# Mutating a minibinder against a Flavobacteriales HEPN domain-containing protein

The binder covered a mostly helical surface of the target, a HEPN domain-containing protein from Flavobacteriales. The site included a short loop bearing a phenylalanine and a proline, with hydrophobic, amide and charged side chains on the helices around it.

Target sequence, possibly one domain of the protein: METEAIKYFVNAAQKLDQANKELFKPEEDIVTYLVCKNSQYAIENYLKGYLLRKGIEPNEHQTIDGLYEQCKIINKDFEKVDLSEFNCKSSLDLDSKYCNNVSKVNKCFDAADSLDTFLRQQKII

Starting minibinder, 81 residues: NKEVEEFVDEMVEEMAEHMRANGGRVDLEALIRLSKKLAKKMKKLGVSPKEAKEYLKEFREKAQLAYGEIKKEVRKKERNN

Folding the sequences together gives this model.
């Protein structure tokens, strides 16, 4: 049953939506770390949902980079999703203050949004 | 205030054009720049700070809606570059 994969995709889409809503707040109201935290969560859940749909149980200790490499092994087209500029690549980065400026926040959201777009264009979600 | 509403719509369209030129991606620096342009216009027109805050919120909400429509277009035209 696809229940667990669907849960990951729904969670990811909800977090992406939360990041988007935060991003469009007036500059003085934006909680920058929430944009990056929600973007990272979306990326992690999209990748985990994909792996589950392909019959691969995600390791609970995997980084975004590890999940991304696994997805690329299964589907070479994942190379089209550029996560190289994503500034918050691990849970430690989510707690760091370096996700506190406009440029980094924008790149975090762009990475998550590009993954969502890719998955929808591939008809995976 | 009709003049302010028309300028809000102009700023939303300018942001939408920017997002289309940017592959459908949000440019937060552009969003902030246009917000400041709107704020300056409202100050010149004598809009109260409280009313100005509401118009700035309206701009952001309309820009977010424009983003949503543009994202749908990008999804349909994946190789339109």
């Amino acid at each position: 049953m696809e229940t667990e994969a669907i849960k990951y995709f729904v969670n990811a889409a909800q977090k992406l939506d939360q990041a988007n809503k935060e991003l469009f707040k007036p500059e003085e109201d934006i909680v920058t770390y929430l944009v990056c935290k929600n973007s990272q969560y979306a990326i992690e859940n999209y990748l985990k949902g994909y792996l589950l749909r392909k019959g691969i149980e995600p390791n609970e200790h995997q980084t975004i980079d590890g999940l991304y490499e696994q997805c690329k092994i299964i589907n070479k087209d994942f190379e089209k999703v550029d996560l190289s500029e994503f500034n918050c690549k691990s849970s430690l980065d989510l707690d760091s203050k370096y996700c506190n400026n406009v440029s980094k926040v924008n790149k975090c959201f762009d990475a998550a949004d590009s993954l969502d777009t890719f998955l929808r264009q591939q008809k995976i979600i | 205030n009709k003049e302010v509403e028309e300028f809000v719509d102009e700023m939303v369209e300018e942001m939408a054009e920017h997002m289309r030129a940017n592959g459908g991606r949000v440019d937060l620096e552009a969003l902030i720049r246009l917000s400041k342009k709107l704020a300056k216009k409202m100050k010149k027109l004598g809009v109260s700070p409280k009313e100005a805050k509401e118009y700035l919120k309206e701009f952001r909400e309309k820009a977010q809606l424009a983003y949503g429509e543009i994202k749908k277009e990008v999804r349909k035209k994946e190789r339109n570059n």

All structures were computed, and each outcome came from comparing predicted interfaces, with nothing measured. Every step mutated the binder that was best at the time, called the baseline.

## Step 1: L28D

Binder L28, in helix 2, rested against target L23, I30 and V102 and made a backbone hydrogen bond to N106. On a quick pass, L28D seemed to hurt predicted binding badly. The variant could not be placed reliably, probably because a carboxylate is costly to bury among hydrophobic side chains.

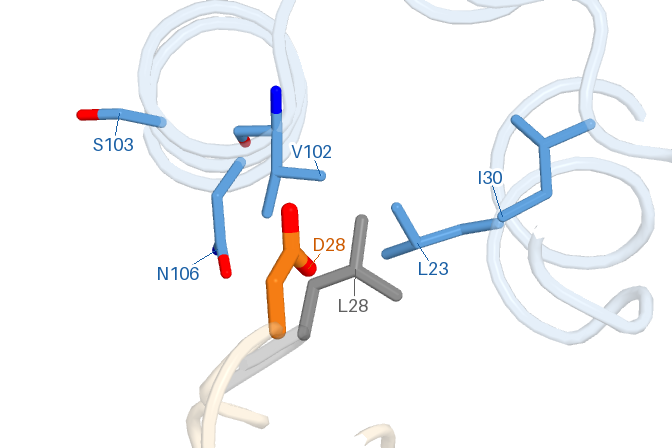
L28D laid onto the earlier pose near target L23, I30, V102 and N106, with the old side chain gray, the new one orange and target residues blue. In every panel, a dashed line is a polar contact in that particular model; some don't hold up in repeat predictions, and the text doesn't count them.

## Step 2: I32F, K72D and R75W

Binder I32 touched target E27, K72 had no steady partner, and R75 formed a salt bridge with target D116 while lying against the like-charged R120. According to the prediction, the variant bound about as well as the baseline, which was retained. F32 reached target E27, I30 and V102, W75 lay on target T117 and R120, and binder R79 met target K123. The added packing may have offset the lost salt bridge.

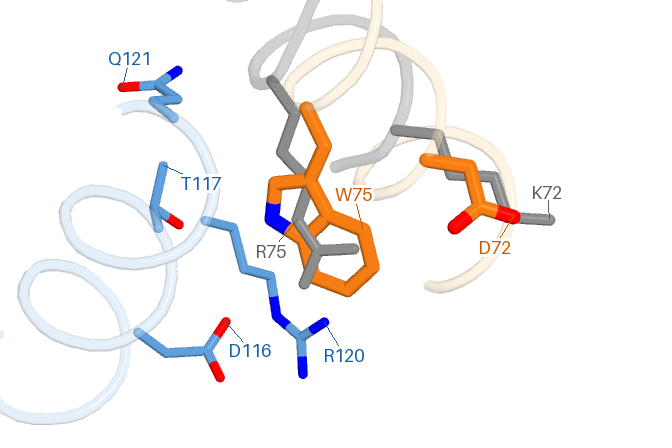
R75W and K72D with target D116, T117, R120 and Q121.

## Step 3: Y67S

Binder Y67, in helix 3, lay against target N20, F24 and F109 and hydrogen-bonded to D113. Compared with the baseline, Y67S was predicted to reduce affinity. No dependable binding geometry emerged. Serine kept a hydroxyl but presumably lacked the ring's reach and packing surface.

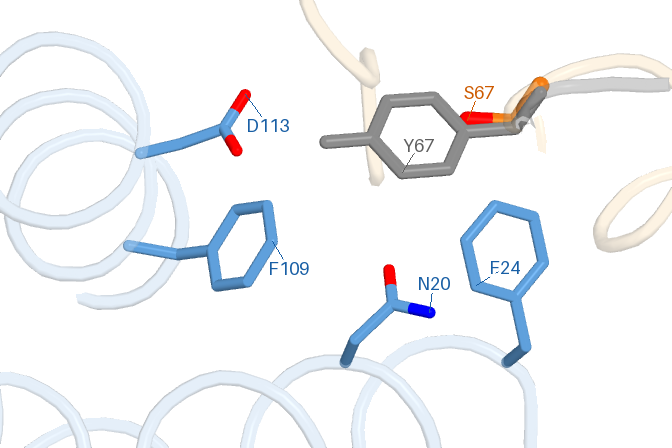
Y67S with target N20, F24, F109 and D113.

## Step 4: Y67T

Threonine next replaced the tyrosine that spanned target N20, F24, F109 and D113. The modelled affinity of Y67T trailed that of the baseline. T67 touched only target F24, while binder V26 lost target L23 and binder Q64 lost its hydrogen bond to target N20. A short side chain apparently loosened the surrounding interface too.

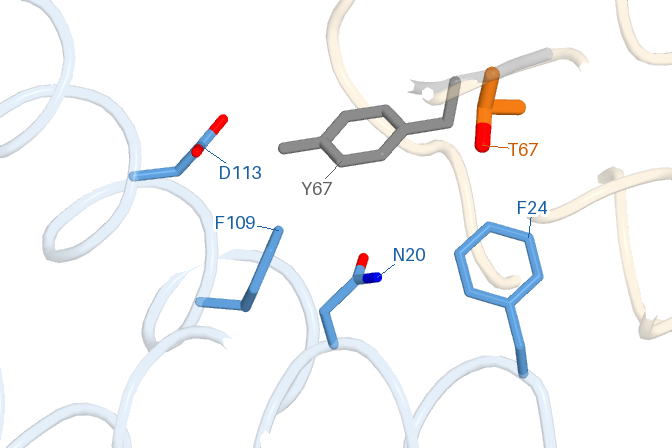
Y67T with target N20, F24, F109 and D113.

## Step 5: Q64R

Binder Q64, in helix 3, hydrogen-bonded to target N20 and touched F24. At first look, Q64R seemed to help predicted binding, and it entered the baseline. Arginine kept those contacts, lay along target K21 and formed a salt bridge with D17. Its length and charged tip probably let it engage more of that target helix.

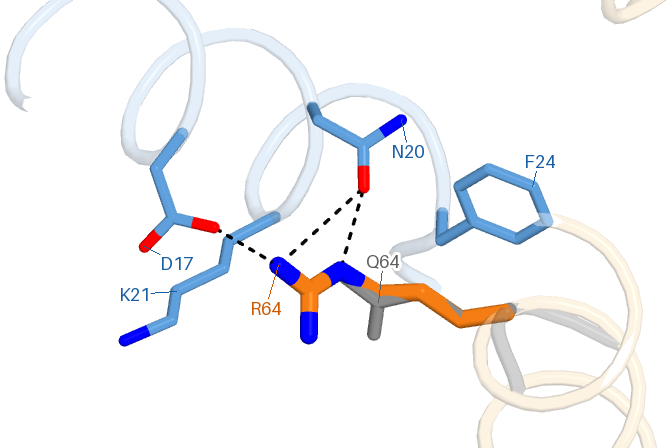
Q64R with target D17, N20, K21 and F24.

## Step 6: M15F, S35Q and Y67H

Binder M15 in helix 1 and S35 in helix 2 had no stable contacts, whereas Y67 engaged target N20, F24, F109 and D113. The prediction put this variant about level with the baseline, and it was set aside. F15 reached target F24, Q35 grazed target P26, E27 and E28, and H67 held the tyrosine's partners except N20.

Elsewhere, binder R60 bonded to the target L23 backbone, K71 exchanged target T117 for D116, and R64 lost target D17. Gains and losses may have cancelled.

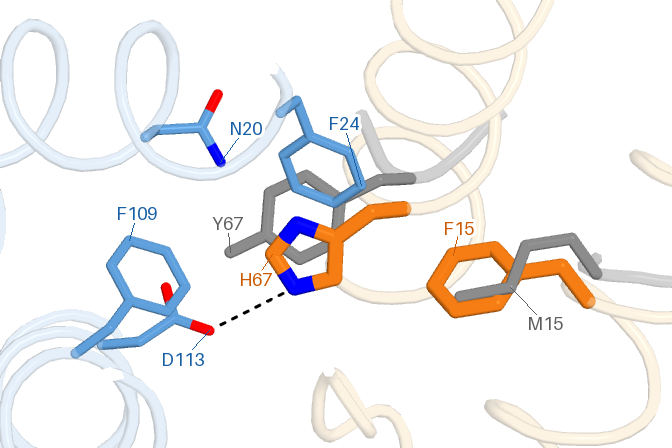
Y67H and M15F with target N20, F24, F109 and D113.

## Step 7: L28K

In this baseline, binder L28 sat against target L23, V102 and N106. L28K was predicted to reduce affinity sharply by comparison. The model found no convincing placement. As with aspartate, the likely problem was a charge in a largely hydrophobic patch.

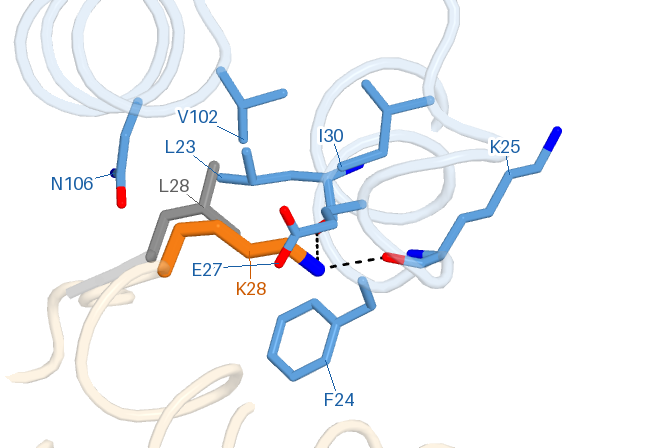
L28K with nearby target residues, including L23, I30, V102 and N106.

## Step 8: R64A

Alanine replaced binder R64, which contacted target D17, N20, K21 and F24. The computed affinity fell far below the baseline's. A64 retained only target F24, and binder K71 lost its hydrogen bond to target T117. This supported the idea that position 64 needed length and a polar tip.

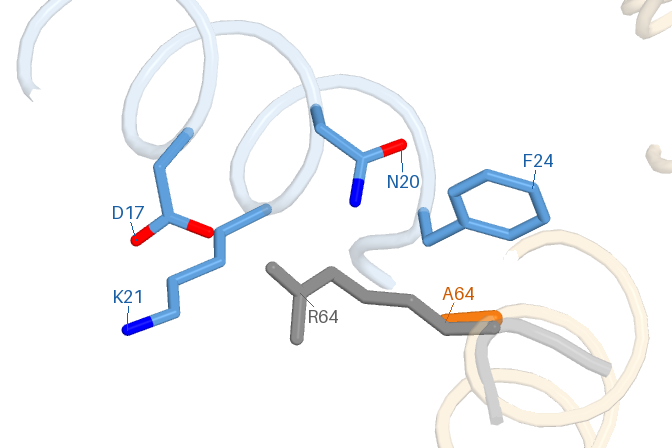
R64A with target D17, N20, K21 and F24.

## Step 9: Y67V

Binder Y67, with its ring against target N20, F24 and F109 and its hydrogen bond to D113, became valine. A quick reading of the prediction suggested that binding suffered greatly. V67 kept only target F24. Binder R64 lost its bonds to target D17 and N20, and K71 its bond to target T117, although R75 now touched that threonine. Hydrophobicity alone seemed a poor substitute for a hydrogen-bonding ring.

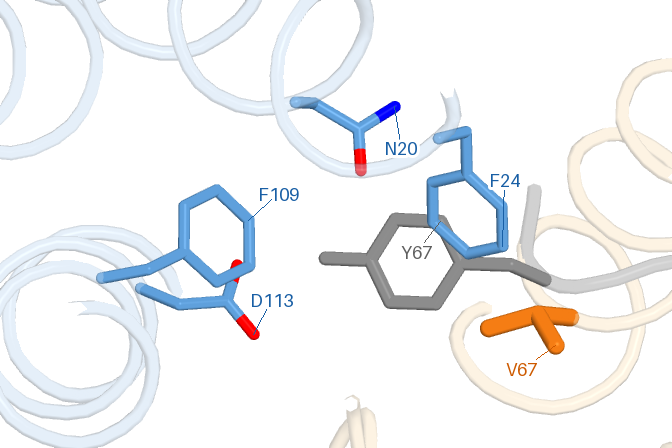
Y67V with target N20, F24, F109 and D113.

## Step 10: L31V

Binder L31, in helix 2, leaned on target F24. According to the prediction, L31V bound worse than the baseline. Valine only skimmed the ring, though binder L28 gained target I30. The shorter side chain probably left F24 less well enclosed.

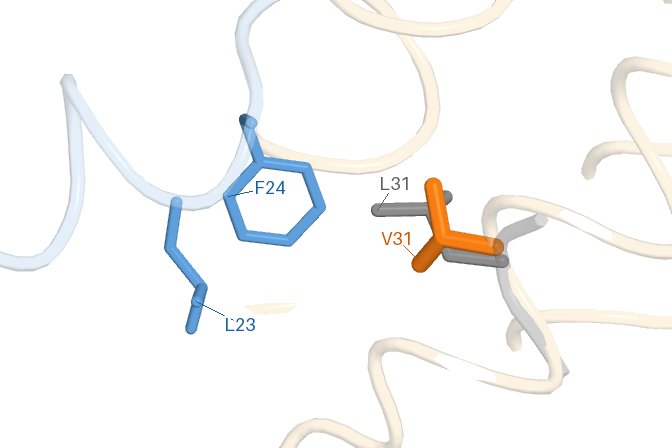
L31V with target L23 and F24.

## Step 11: R60E

Binder R60, in helix 3, lay across target loop residues F24, K25 and P26. R60E was predicted to roughly preserve the baseline's affinity and was not adopted. Glutamate touched the same residues, suggesting that the side chain's carbon stem mattered more here than the sign of its charge.

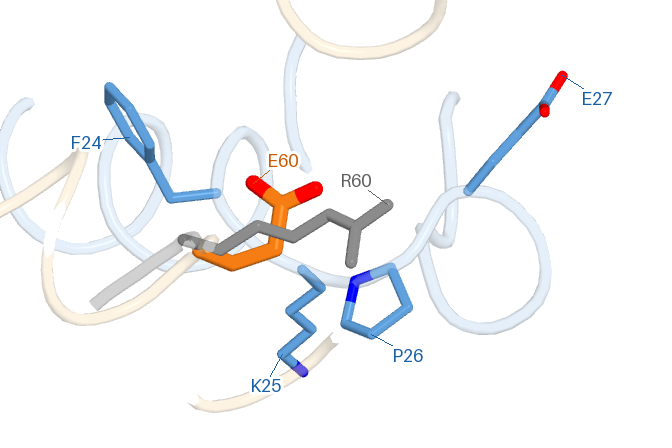
R60E with target F24, K25, P26 and E27.

## Step 12: K57E

Binder K57, in helix 3, only brushed target P26. The expected affinity of K57E trailed the baseline's. E57 had no lasting contact, and binder R64 lost its bonds to target D17 and N20. Repulsion from the acidic target stretch E27 to D29 was possible, but the local contacts did not explain the result.

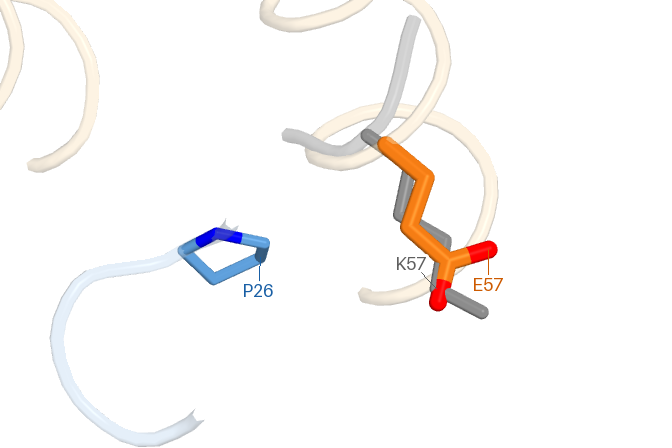
K57E with target P26.

## Step 13: A63V

Binder A63, in helix 3, sat against target F24. On a quick pass, A63V seemed to damage modelled binding severely. Valine still touched F24, so the contacts alone gave no explanation. Its branched side chain may have crowded the ring or suited the helix less well.

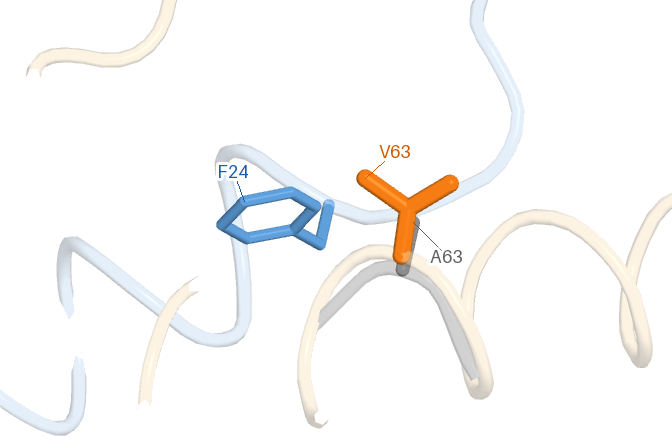
A63V with target F24.

## Step 14: R75P

Binder R75, late in helix 3, paired with target D116 and lay against R120. The prediction had R75P binding less well than the baseline. Proline made no steady contact, binder V74 lost its backbone hydrogen bond to target Q121, and K71 traded target T117 for D116. Lacking an amide hydrogen, proline probably disturbed the end of the helix.

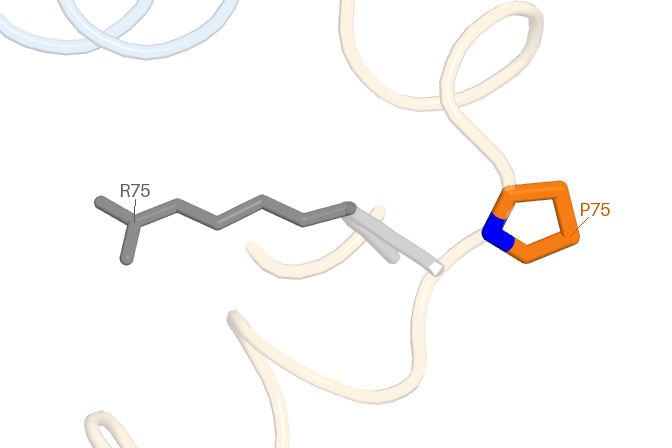
R75P, with the old binder laid onto the new pose and no target residue near enough to draw.

## Step 15: A63E

Glutamate replaced binder A63, whose methyl group met target F24. Relative to the baseline, A63E was predicted to weaken affinity greatly. No trustworthy complex emerged. Taken with valine, this suggested a space too tight for larger residues, with buried charge a possible further cost.

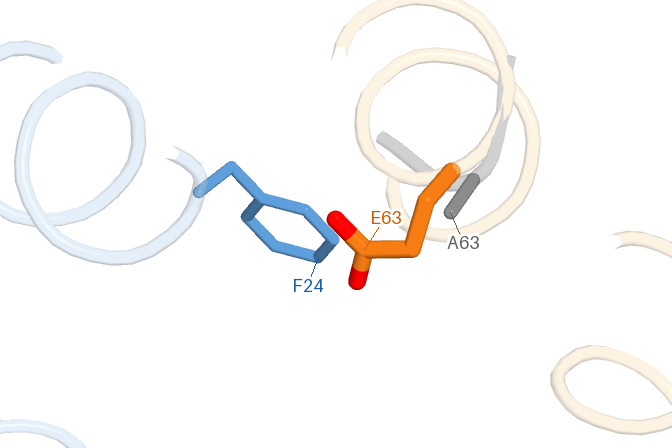
A63E laid onto the earlier pose beside target F24.

## Step 16: R25K, E29S and Y67H

Binder loop residue R25 grazed target D110, E29 in helix 2 grazed target N106, and Y67 engaged target N20, F24, F109 and D113. The predicted affinity of the combination exceeded the baseline's, and all three mutations were carried forward.

H67 hydrogen-bonded to target N20 and D113 while staying against F24 and F109. Binder K25 lightly touched target D110 and S114, as S29 did target V102 and N106. Binder K53 gained a salt bridge to target D29, and K57 settled on target P26. Binder K71 left target T117 and took over the D116 salt bridge from R75. No single mutation could be credited, particularly as Y67H had also appeared in the neutral step 6.

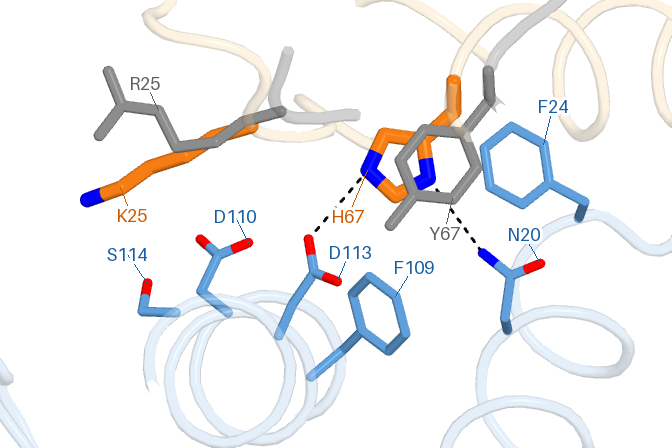
Y67H and R25K with target N20, F24, F109, D110, D113 and S114.

## Step 17: R60L

Binder R60 now covered target F24, K25 and P26 and hydrogen-bonded to the backbone of that lysine. At first look, R60L seemed to improve computed binding, and it joined the baseline. Leucine covered the same loop without the hydrogen bond, and binder L56 gained target P26. Consistent with the neutral charge reversal, this position appeared to depend mainly on nonpolar packing.

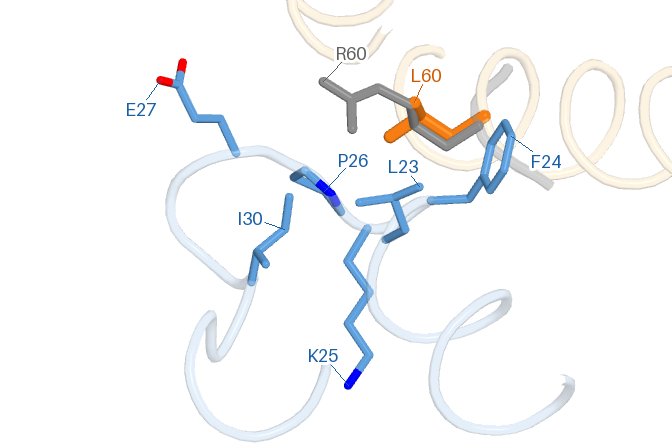
R60L with target L23, F24, K25, P26, E27 and I30.

## Step 18: R64I

By now, binder R64 hydrogen-bonded to target N20 and lay against N20, K21 and F24, without the D17 salt bridge. According to the prediction, R64I bound far worse than the baseline. Its placement was uncertain. Like alanine, isoleucine probably lacked the reach and hydrogen bonding this site favored.

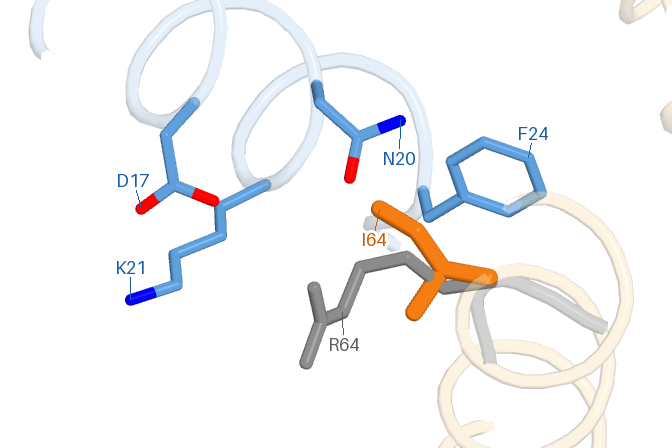
R64I laid onto the earlier pose near target D17, N20, K21 and F24.

## Step 19: L28G

Glycine replaced binder L28, which nestled against target L23, V102 and N106. Compared with the baseline, L28G was predicted to lower affinity. The backbone hydrogen bond to target N106 survived, but the packing vanished and binder H67 lost its bond to target N20. Emptying this patch seemed less disruptive than putting a charge in it, although the baselines differed.

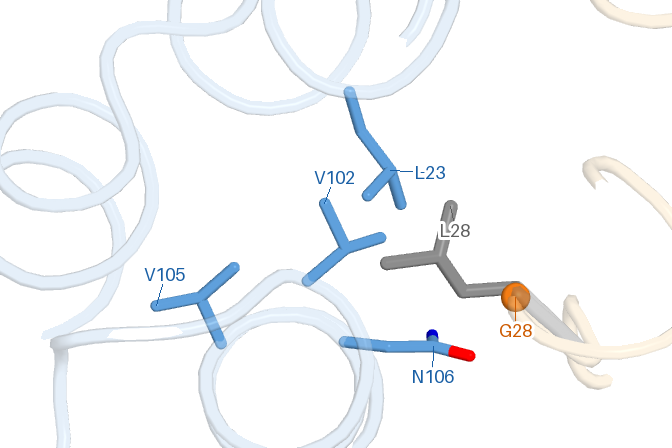
L28G with target L23, V102, V105 and N106.

## The best design

The design from step 17 was the best overall, with predicted binding far better than the start's. It carried R25K, E29S, R60L, Q64R and Y67H.

Final sequence: NKEVEEFVDEMVEEMAEHMRANGGKVDLSALIRLSKKLAKKMKKLGVSPKEAKEYLKEFLEKARLAHGEIKKEVRKKERNN

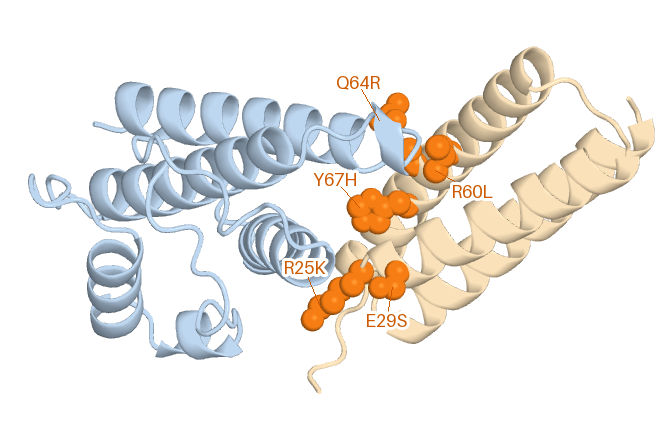
The whole final complex, with the target pale blue, the binder pale orange and side chains that differ from the start as orange spheres.

## What this target wants from a binder

The predictions favored a close fit around target F24, supplied by binder V26, L31, L60, A63, R64 and H67. Leucine was preferred to valine at binder position 31 and to arginine at 60, while 63 was best left as alanine. Position 28 favored leucine against target L23 and V102, alongside a backbone hydrogen bond to N106.

At the polar edge, the predictions favored a long hydrogen-bond donor, arginine, at binder position 64, reaching target N20 and K21. Position 67 called for a hydrogen-bonding ring, histidine or tyrosine, spanning target F24, F109 and D113. Binder K53 and K71 paired with target E28/D29 and D113/D116 respectively, though neither lysine was mutated to test its contribution.

The binder changes that the predictions disfavored were charge or glycine at 28, extra bulk at 63, shorter nonpolar residues at 64, small ringless residues at 67, glutamate at 57 and proline at 75.